The surface covered by this nanobody (VHH) was a face made mostly of β-strands, where small hydrophobic side chains sat among charged and polar ones. It belonged to a Nocardia protein annotated as a protein kinase, and the sequence may be just one domain of it. All structures and binding effects here were computed, and only experiments could confirm them.

Target sequence: MRLICAIFCATAAVGTSFWLPSVASATDVHCTADSDTDITRVDGRTACRAASGTEGRSHSAGFDGVGYANATSGAVAVGLGAAGGVGASEGVGGIPIAIGLGPDAIALTSLADVEGRPPAGVGLSIAMDGSRAQVSSTEDTVVCLGSSALAWNGTTGAGCLATPLGVVRSTPPDRADPKTVPEQQLPPE

Starting nanobody: QVQLQESGGGLVQAGGSLRLSCTYSGQNSRIFEVGWFRQAPGKERETVATIGSMLGVIQYADAVKGRFTISRDNAKDTVYLEMNSLKPEDTAVYYCASFAVYRGSGFTWNWGQGTQVTVSS

Here is the predicted structure of the unmutated complex.
């Protein structure tokens, strides 16, 4: 009985110390917007904004961080920021998802339908601790900078992953074929 | 921090037109959205029109659709609100605002000082 009580009290005290400052200083805000609505919530450094046009659905959240989501034309946009990070997504169709975790992390995902391609699918950016991850359908790019970043365009298959050891990229099996320019670089004499 | 400066407000007759301008700068910040908001005497601030930075998505409040036009000149870091067919109900202080984040995480709307628009009967 006494030993169990002492263990329980010590566990509760440690748990209380960890959680009480976090609950008191750590805040979370959640924003959801459906067609033709918007919402912004701010609590100190924690914020979210969700905005939606026609048939858009936007979800954003901040957990000691900033989330931004803006969706129209049937898009479902998700932006999450935590622990000093920022996740920002914007979509005209598709499912743009952006998640920023840790100080100075920024994740950006923007998707729109591109002619000659299937409708926009999922785009995902995740960045941690000072890293940047970005997916842009209009610039047809994926970007991974820093030591912890992931970007993937599910419509094209393009992606990148940055780790402390370097950046790995996937090249979509598409048509950026340079088979048409053999003569200008061939013979170095 | 984003800094915003409005101009172009004034007194106008009902049915008239005005163009508001707002210049903005985002030192150590990333701007996700800029737009116009208004606050009439005794009312809460409301959205008028916004434009997203990544895709240029525009939204208008129902009360101004067809009469107001938002546009942006990226070369001048300026957003405009062209207001046509003005009504006495459009009388308000008009604010330019940006939703932006700053270096070191976090923030929300940054607001200009506001410009008064008064529409007389």
């Amino acid at each position: 009985m006494r030993l169990i009580c002492a263990i329980f009290c010590a566990t509760a005290a440690v748990g209380t110390s960890f959680w009480l400052p976090s609950v008191a200083s750590a805040t979370d805000v959640h924003c959801t917007a459906d067609s033709d609505t918007d919402i912004t919530r701010v609590d100190g450094r924690t914020a979210c904004r969700a905005a939606s046009g026609t048939e858009g659905r936007s979800h954003s959240a901040g957990f000691d961080g900033v989330g931004y989501a803006n969706a129209t034309s049937g898009a479902v946009a998700v932006g999450l920021g935590a622990a000093g990070g920022v996740g920002a997504s914007e979509g005209v169709g598709g499912i743009p998802i952006a998640i920023g975790l840790g100080p100075d992390a920024i994740a950006l995902t923007s998707l729109a339908d591109v002619e000659g391609r299937p409708p926009a699918g999922v785009g995902l950016s995740i960045a941690m601790d000072g890293s940047r991850a970005q997916v842009s359908s209009t610039e047809d790019t994926v970007v991974c900078l820093g030591s912890s970043a992931l970007a993937w365009n599910g419509t094209t298959g393009a992606g990148c992953l940055a780790t402390p050891l370097g950046v790995v990229r996937s090249t979509p099996p598409d048509r950026a074929d340079p088979k048409t320019v053999p003569e200008q670089q061939l013979p170095p004499e | 921090q984003v800094q915003l400066q409005e101009s172009g407000g004034g007194l106008v007759q009902a049915g008239g037109s005005l163009r508001l301008s707002c210049t903005y700068s985002g030192q150590n910040s990333r701007i996700f959205e800029v737009g116009w908001f208004r606050q009439a005497p005794g009312k809460e601030r409301e959205t008028v029109a916004t434009i997203g930075s990544m895709l240029g998505v525009i939204q208008y409040a129902d009360a101004v659709k067809g009469r107001f036009t938002i546009s942006r000149d990226n070369a001048k870091d300026t957003v405009y609100l062209e207001m046509n067919s003005l009504k006495p109900e459009d009388t308000a202080v008009y604010y330019c605002a940006s939703f932006a984040v700053y270096r070191g995480s976090g923030f929300t709307w940054n607001w200009g000082q506001g410009t008064q628009v008064t529409v007389s009967s």

Numbering is sequential along each chain and follows no antibody scheme. At the start, the binder's CDR1 lay over the target's Tyr68, CDR2 ran along the strand carrying the target's Glu90, and CDR3 covered the target's Val42, Arg49 and Val66. Each mutant was made from the running best and compared with it. Residues belong to the binder unless assigned to the target.

G56R, in CDR2, was predicted to impair binding severely. Gly56 had only grazed the target's Glu90, and with arginine there the binder could not be placed reliably. A positive charge near a glutamate looks attractive, but this turn may have needed glycine's small size or backbone freedom.

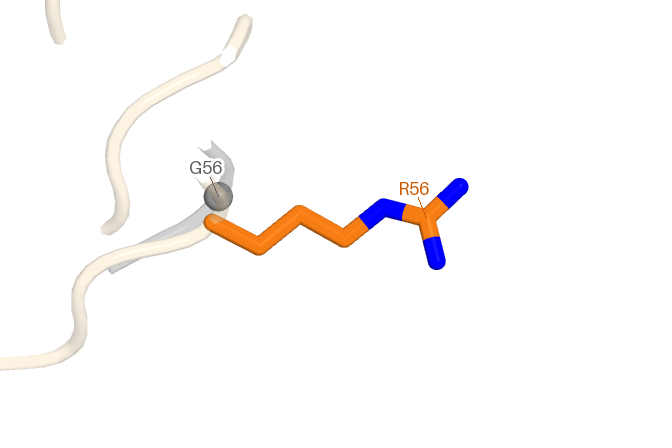
G56R, with no target residue near enough to draw; close-ups show old side chains in gray, new ones in orange and target residues in blue. Only one of the repeated predictions is pictured each time, with dashes for its possible hydrogen bonds; the text follows the consensus of the predictions, so the two can differ.

F32L, in CDR1, gave a better predicted binder and became the running best. Phe32 had rested against the target's Tyr68, Val86, Ala88 and Leu108, of which leucine kept Tyr68 and Ala88. Elsewhere, Phe107 gained the target's Val42, while Arg30 left the target's Ile106. The smaller side chain may have let the neighboring loops settle more comfortably.

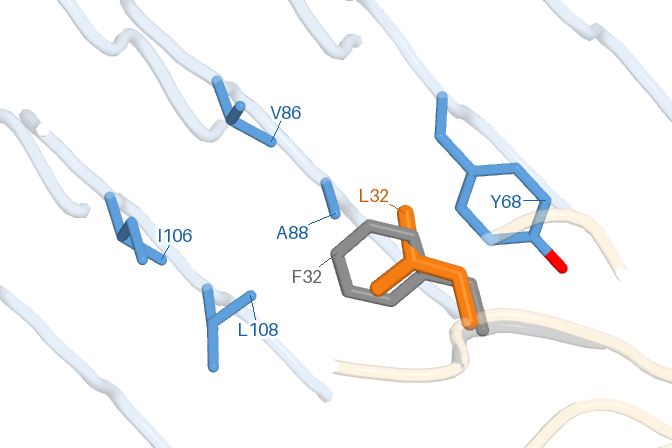
F32L beside the target's Tyr68, Val86, Ala88 and Leu108.

Predicted binding was greatly reduced by E33I+G52Y+M54E+V57T, which yielded no dependable complex. Glu33 had formed a salt bridge with the target's Arg49 and a hydrogen bond to its Tyr68, and an isoleucine side chain can do neither. M54E also put an acid where methionine had lain against the target's Glu90. Either could have hurt, but the changes were not separated.

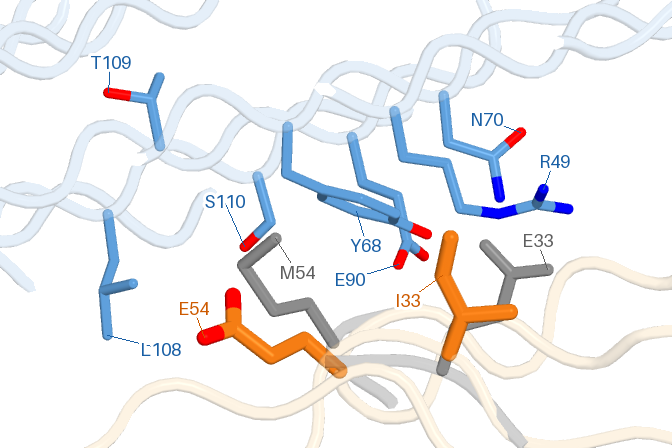
M54E and E33I laid onto the earlier pose, near the target's Arg49, Tyr68 and Glu90.

S53V, in CDR2, was expected to reduce affinity sharply. Ser53 had made a backbone hydrogen bond with the target's Glu90, whereas valine hardly reached that residue. Framework Thr47 also lost its hydrogen bond and packing with the target's Asp38, suggesting that in this background the branched side chain disturbed how the binder sat.

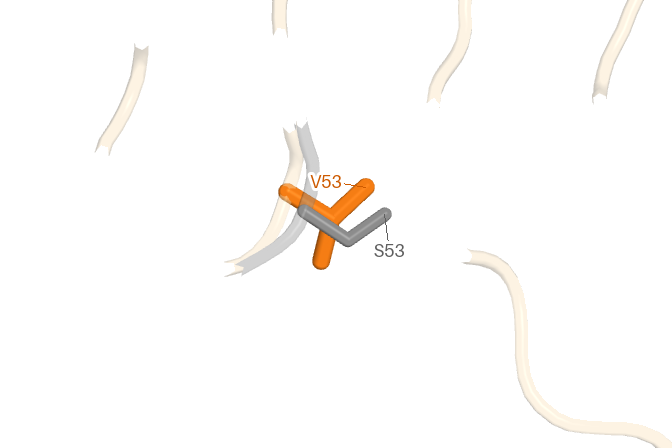
S53V, with no target residue close enough to be shown.

V57S+F99H+R103F+S105F was a much poorer predicted binder, with no trustworthy placement. In CDR3, Phe99 had packed against the target's Arg49, Val66 and Tyr68, and Arg103 had paired with the target's Asp104. A more polar ring at 99 and the missing charge at 103 were both plausible costs.

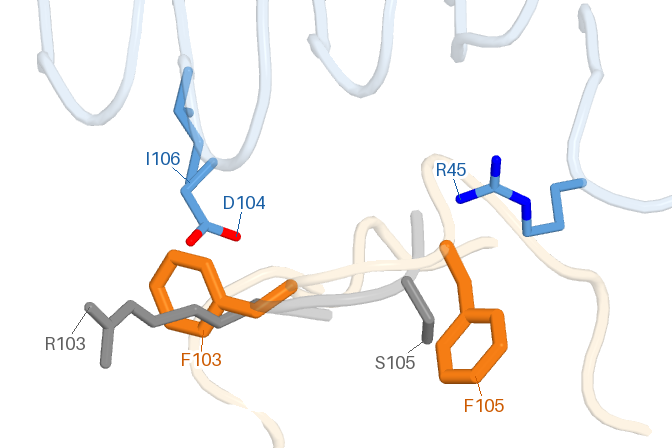
R103F and S105F laid onto the earlier pose, with the target's Arg45, Asp104 and Ile106.

G52Y+S53K+F99L+R103S was predicted to be highly damaging, and its position on the target was uncertain. Gly52 had sat just within reach of the target's Tyr68, Asn70 and Glu90, where a tyrosine may have had no room. The mutant also gave up the Phe99 ring and the Arg103 salt bridge, so no single change could be blamed.

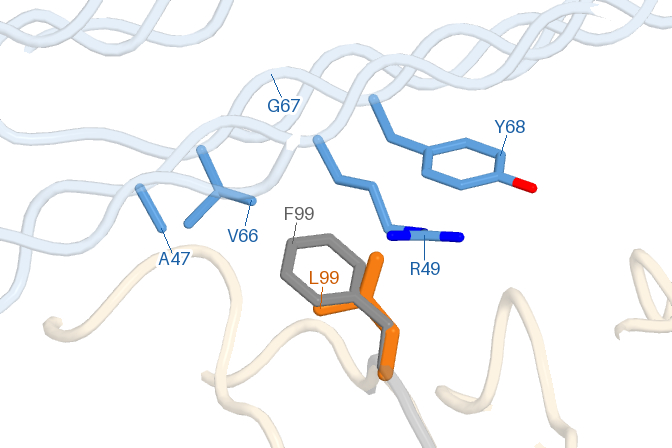
F99L laid onto the earlier pose, among the target's Arg49, Val66 and Tyr68.

With L32P+T50I+G56E+V57A, predicted binding fell steeply and no convincing complex emerged. Proline may have distorted CDR1 where Leu32 had met the target's Tyr68 and Ala88. G56E, meanwhile, replaced a flexible glycine with a negative charge near the target's Glu90.

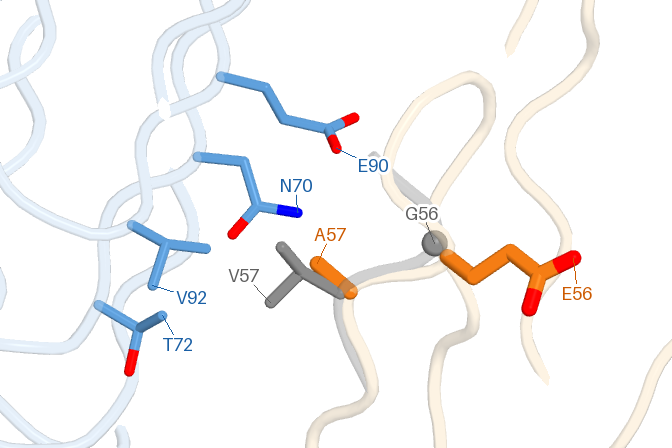
V57A and G56E laid onto the earlier pose, by the target's Asn70, Thr72 and Glu90.

L32I+S53P+R103N+F107L was expected to reduce affinity greatly, and the binding mode was unresolved. Phe107 had covered the target's Val42, Arg45, Ala47 and Val66, and Arg103 had formed the salt bridge to its Asp104. Proline at 53 may also have bent the backbone that bonded with the target's Glu90, though these effects could not be told apart.

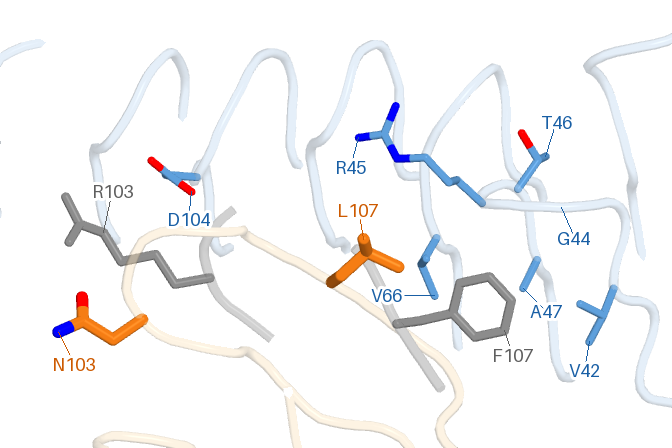
F107L and R103N with the target's Val42, Arg45, Val66 and Asp104.

V34L+S53V+L55A+S105G was predicted to improve binding and was carried forward. Ala55 gave up leucine's packing against the target's Gly91 and Ser110 but kept the backbone hydrogen bond to its Glu90. New backbone hydrogen bonds joined Gly56 to the target's Glu90 and Leu32 to the target's Tyr68, although Gln59 lost a hydrogen bond to the target's Asn70. Leu34 made no steady contact, and Gly105 only brushed the surface.

S53V, predicted to be so damaging alone, was accommodated here. Perhaps the smaller residue at 55 let CDR2 adjust around it, but no mutant isolated that effect.

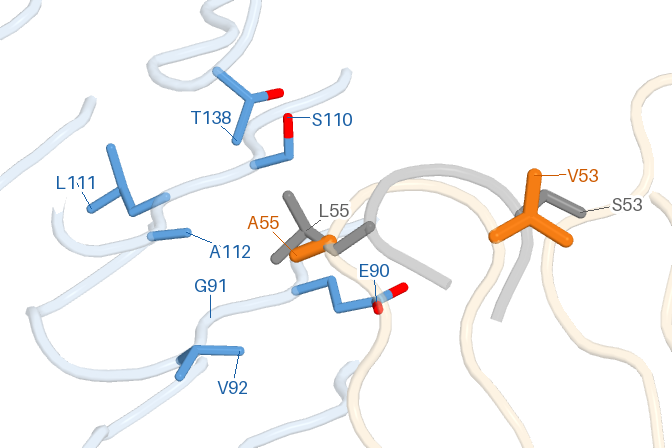
L55A and S53V near the target's Glu90, Gly91 and Ser110.

V57M, in CDR2, made a far poorer predicted binder. Methionine kept valine's packing against the target's Asn70, Ala71, Thr72, Glu90 and Gly91, and even reached its Val92. However, the backbone hydrogen bonds from position 57 to the target's Glu90 and from Leu32 to the target's Tyr68 disappeared. The longer side chain probably gained its extra contact by pushing the backbone out of place.

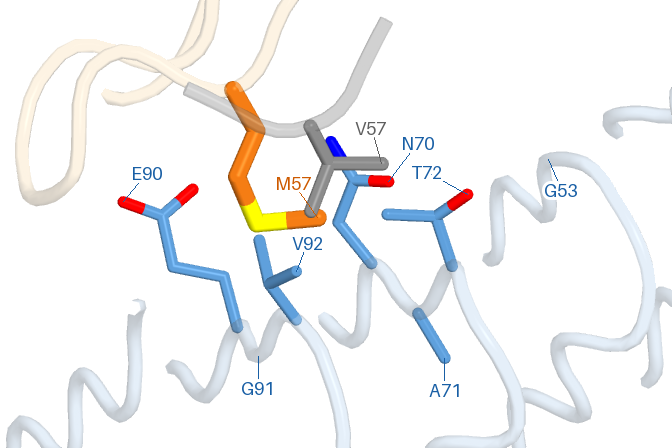
V57M against the target's Asn70, Thr72, Glu90 and Val92.

L32S was predicted to impair binding heavily, leaving no reliable pose. Leu32 had packed against the target's Tyr68 and Ala88, and serine was probably too small and polar to cover them. Together with F32L, this suggested a preference for a medium-sized hydrophobic residue.

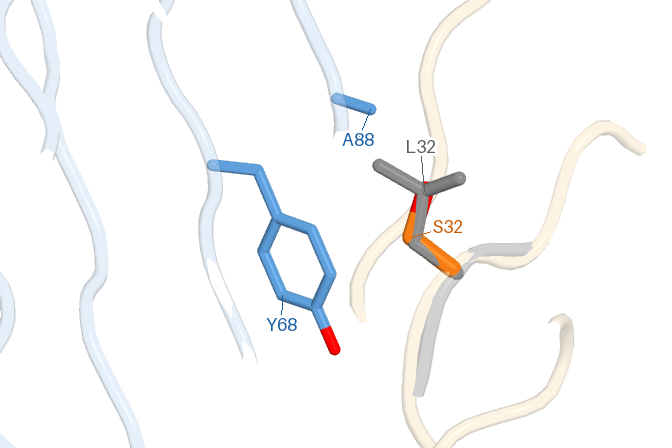
L32S laid onto the earlier pose, next to the target's Tyr68 and Ala88.

For E33Q+V57Y+G105Y+F107L, predicted binding was much reduced, and the binder shifted on the target. Gln33 still hydrogen-bonded to the target's Arg49, but the salt bridge and the contacts with the target's Tyr68 were gone. Tyr57 retained only the target's Thr72, and Leu107 covered less than phenylalanine had. New packing of Tyr105 against the target's Arg45 evidently did not compensate.

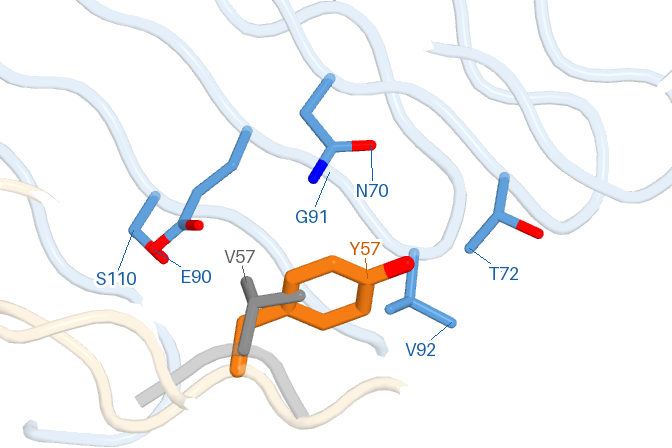
V57Y, with the old binder laid onto the new pose, near the target's Asn70, Thr72 and Glu90.

E33A+G52E+V53I+A55G was predicted to be very damaging, and the binder found no well-defined position. Alanine removed the carboxylate that had engaged the target's Arg49 and Tyr68, while G52E introduced one close to the target's Glu90. Losing an attraction while adding a likely repulsion could account for the result.

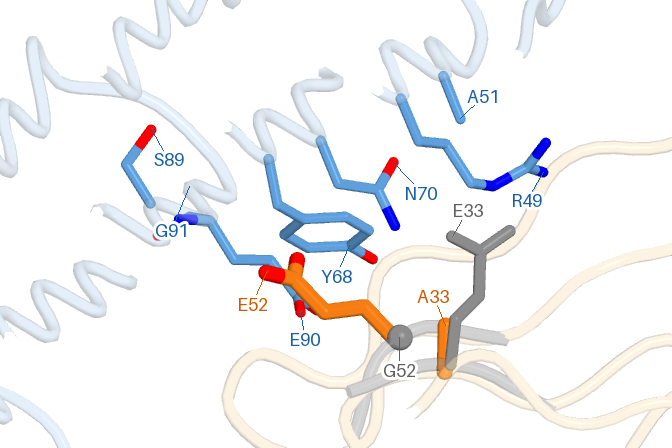
G52E and E33A laid onto the earlier pose, with the target's Arg49, Tyr68 and Glu90.

R30L+V57A+G106E+F107A was expected to enhance affinity and became the running best. Leu30 kept the contact with the target's Leu108 without holding a positive charge near its Arg132. Ala57 packed less widely than valine but preserved the backbone hydrogen bond to the target's Glu90. Glu106 only skimmed the target's Arg45, Ala107 retained just the target's Val66, and Gly104 lost a backbone bond to the target's Asp104. Better charge matching or less crowding may have outweighed the lost contacts, but the credit belonged to the whole set.

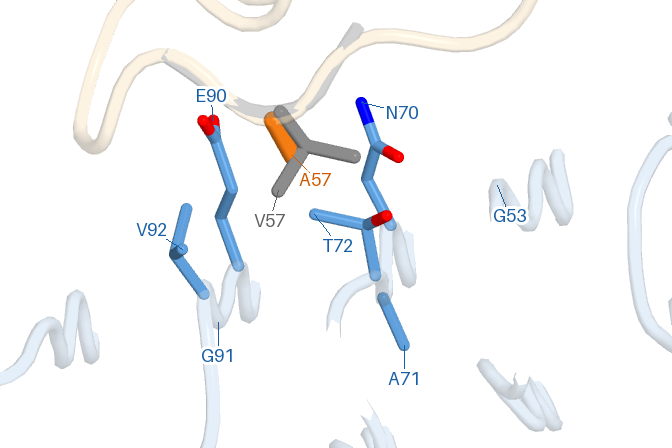
V57A among the target's Asn70, Thr72, Glu90 and Gly91.

V53I left predicted binding essentially unchanged, so valine stayed. Both side chains made only glancing contact with the target's Glu90. Met54 gained a backbone hydrogen bond to the target's Ser110, without evident benefit.

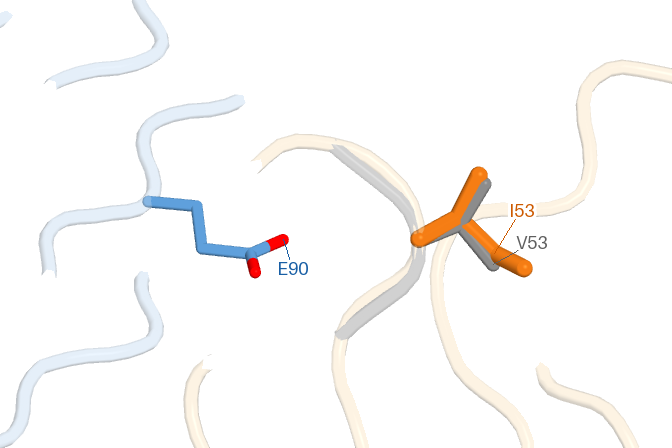
V53I beside the target's Glu90.

L30R+L32F+A55L+A107F, which restored the starting residues at those positions, was a far poorer predicted binder. Yet every one of them touched more of the target: Leu55, for example, added the target's Gly91, Val92, Ser110 and Leu111. Arg30 again lay near the target's Arg132, a possible penalty, but otherwise the contacts did not explain so large a loss.

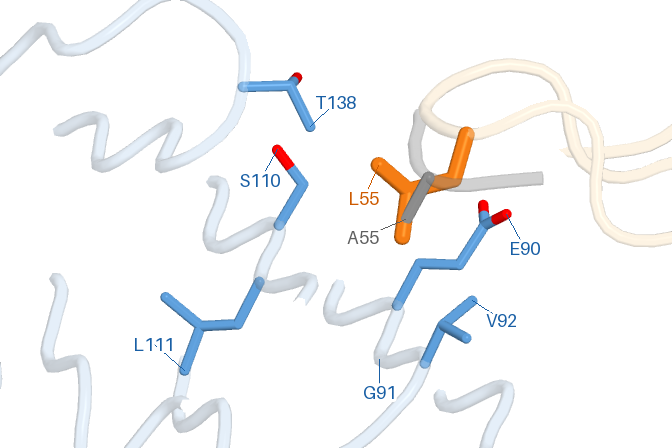
A55L with the target's Glu90, Val92, Ser110 and Leu111.

L30K was predicted to be tolerated, with no clear gain, and the running best kept leucine. Lysine largely let go of the target's Leu108, which implied that this packing mattered little. It also argued against positive charge at 30 being the whole explanation for the previous result.

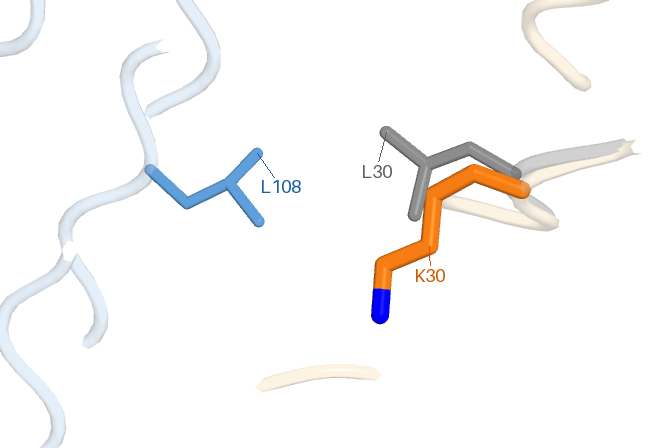
L30K next to the target's Leu108.

G52Y+M54F+G104N+G105A was predicted to impair binding drastically, and no credible pose remained. Met54 had stretched across the target's Ala88, Ser89, Glu90, Leu108 and Ser110, a surface that a rigid ring might follow less well. The mutant also replaced three glycines, including Gly104, whose backbone had bonded to the target's Arg45. Crowding and lost flexibility were both possible causes.

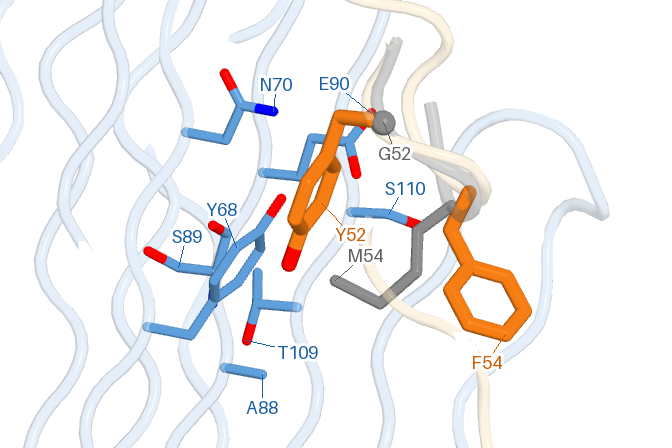
M54F and G52Y laid onto the earlier pose, near the target's Tyr68, Ala88, Glu90 and Ser110.

The best design overall was the one produced by R30L+V57A+G106E+F107A. It differed from the start by R30L+F32L+V34L+S53V+L55A+V57A+S105G+G106E+F107A and was a far better predicted binder, with a confidently modelled interface.

Final sequence: QVQLQESGGGLVQAGGSLRLSCTYSGQNSLILELGWFRQAPGKERETVATIGVMAGAIQYADAVKGRFTISRDNAKDTVYLEMNSLKPEDTAVYYCASFAVYRGGEATWNWGQGTQVTVSS

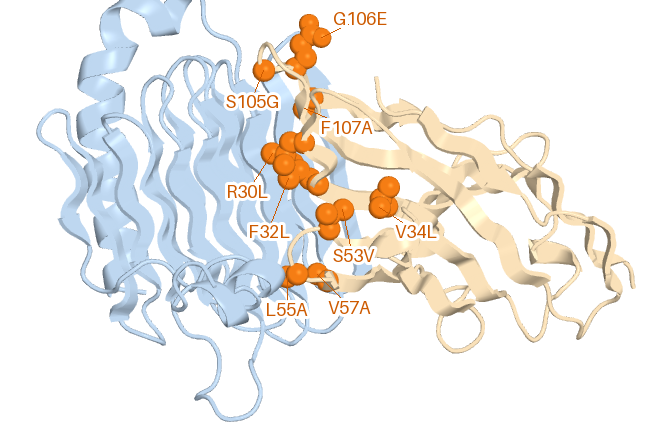
The final complex, with the target in pale blue, the binder in pale orange and side chains that differ from the start as orange spheres.

Taken together, the predictions favored a binder anchored around the target's Arg49, Tyr68 and Glu90. In CDR1, that meant a medium-sized hydrophobic residue, Leu32, against the target's Tyr68 and Ala88, and an acid, Glu33, paired with the target's Arg49. In CDR3, the aromatic Phe99 and Trp109 packed against that same arginine. The evidence was firmest for Leu32, since Glu33 and Phe99 were changed only in combinations and Trp109 was never varied.

In CDR2, the predictions favored a flexible Met54 followed by the small Ala55, Gly56 and Ala57, all making backbone hydrogen bonds with the target's Glu90. There was more latitude at 30, which accepted leucine or lysine, and at 53, where valine or isoleucine served in the later background.

The predictions argued against serine at 32, arginine at 56 and methionine at 57. Less directly, they argued against removing the charge at 33 or replacing Gly52 with a large residue. On this surface, extra side-chain contact was a poor guide, and compact residues that let the CDR2 backbone lie against the target's strand were generally favored.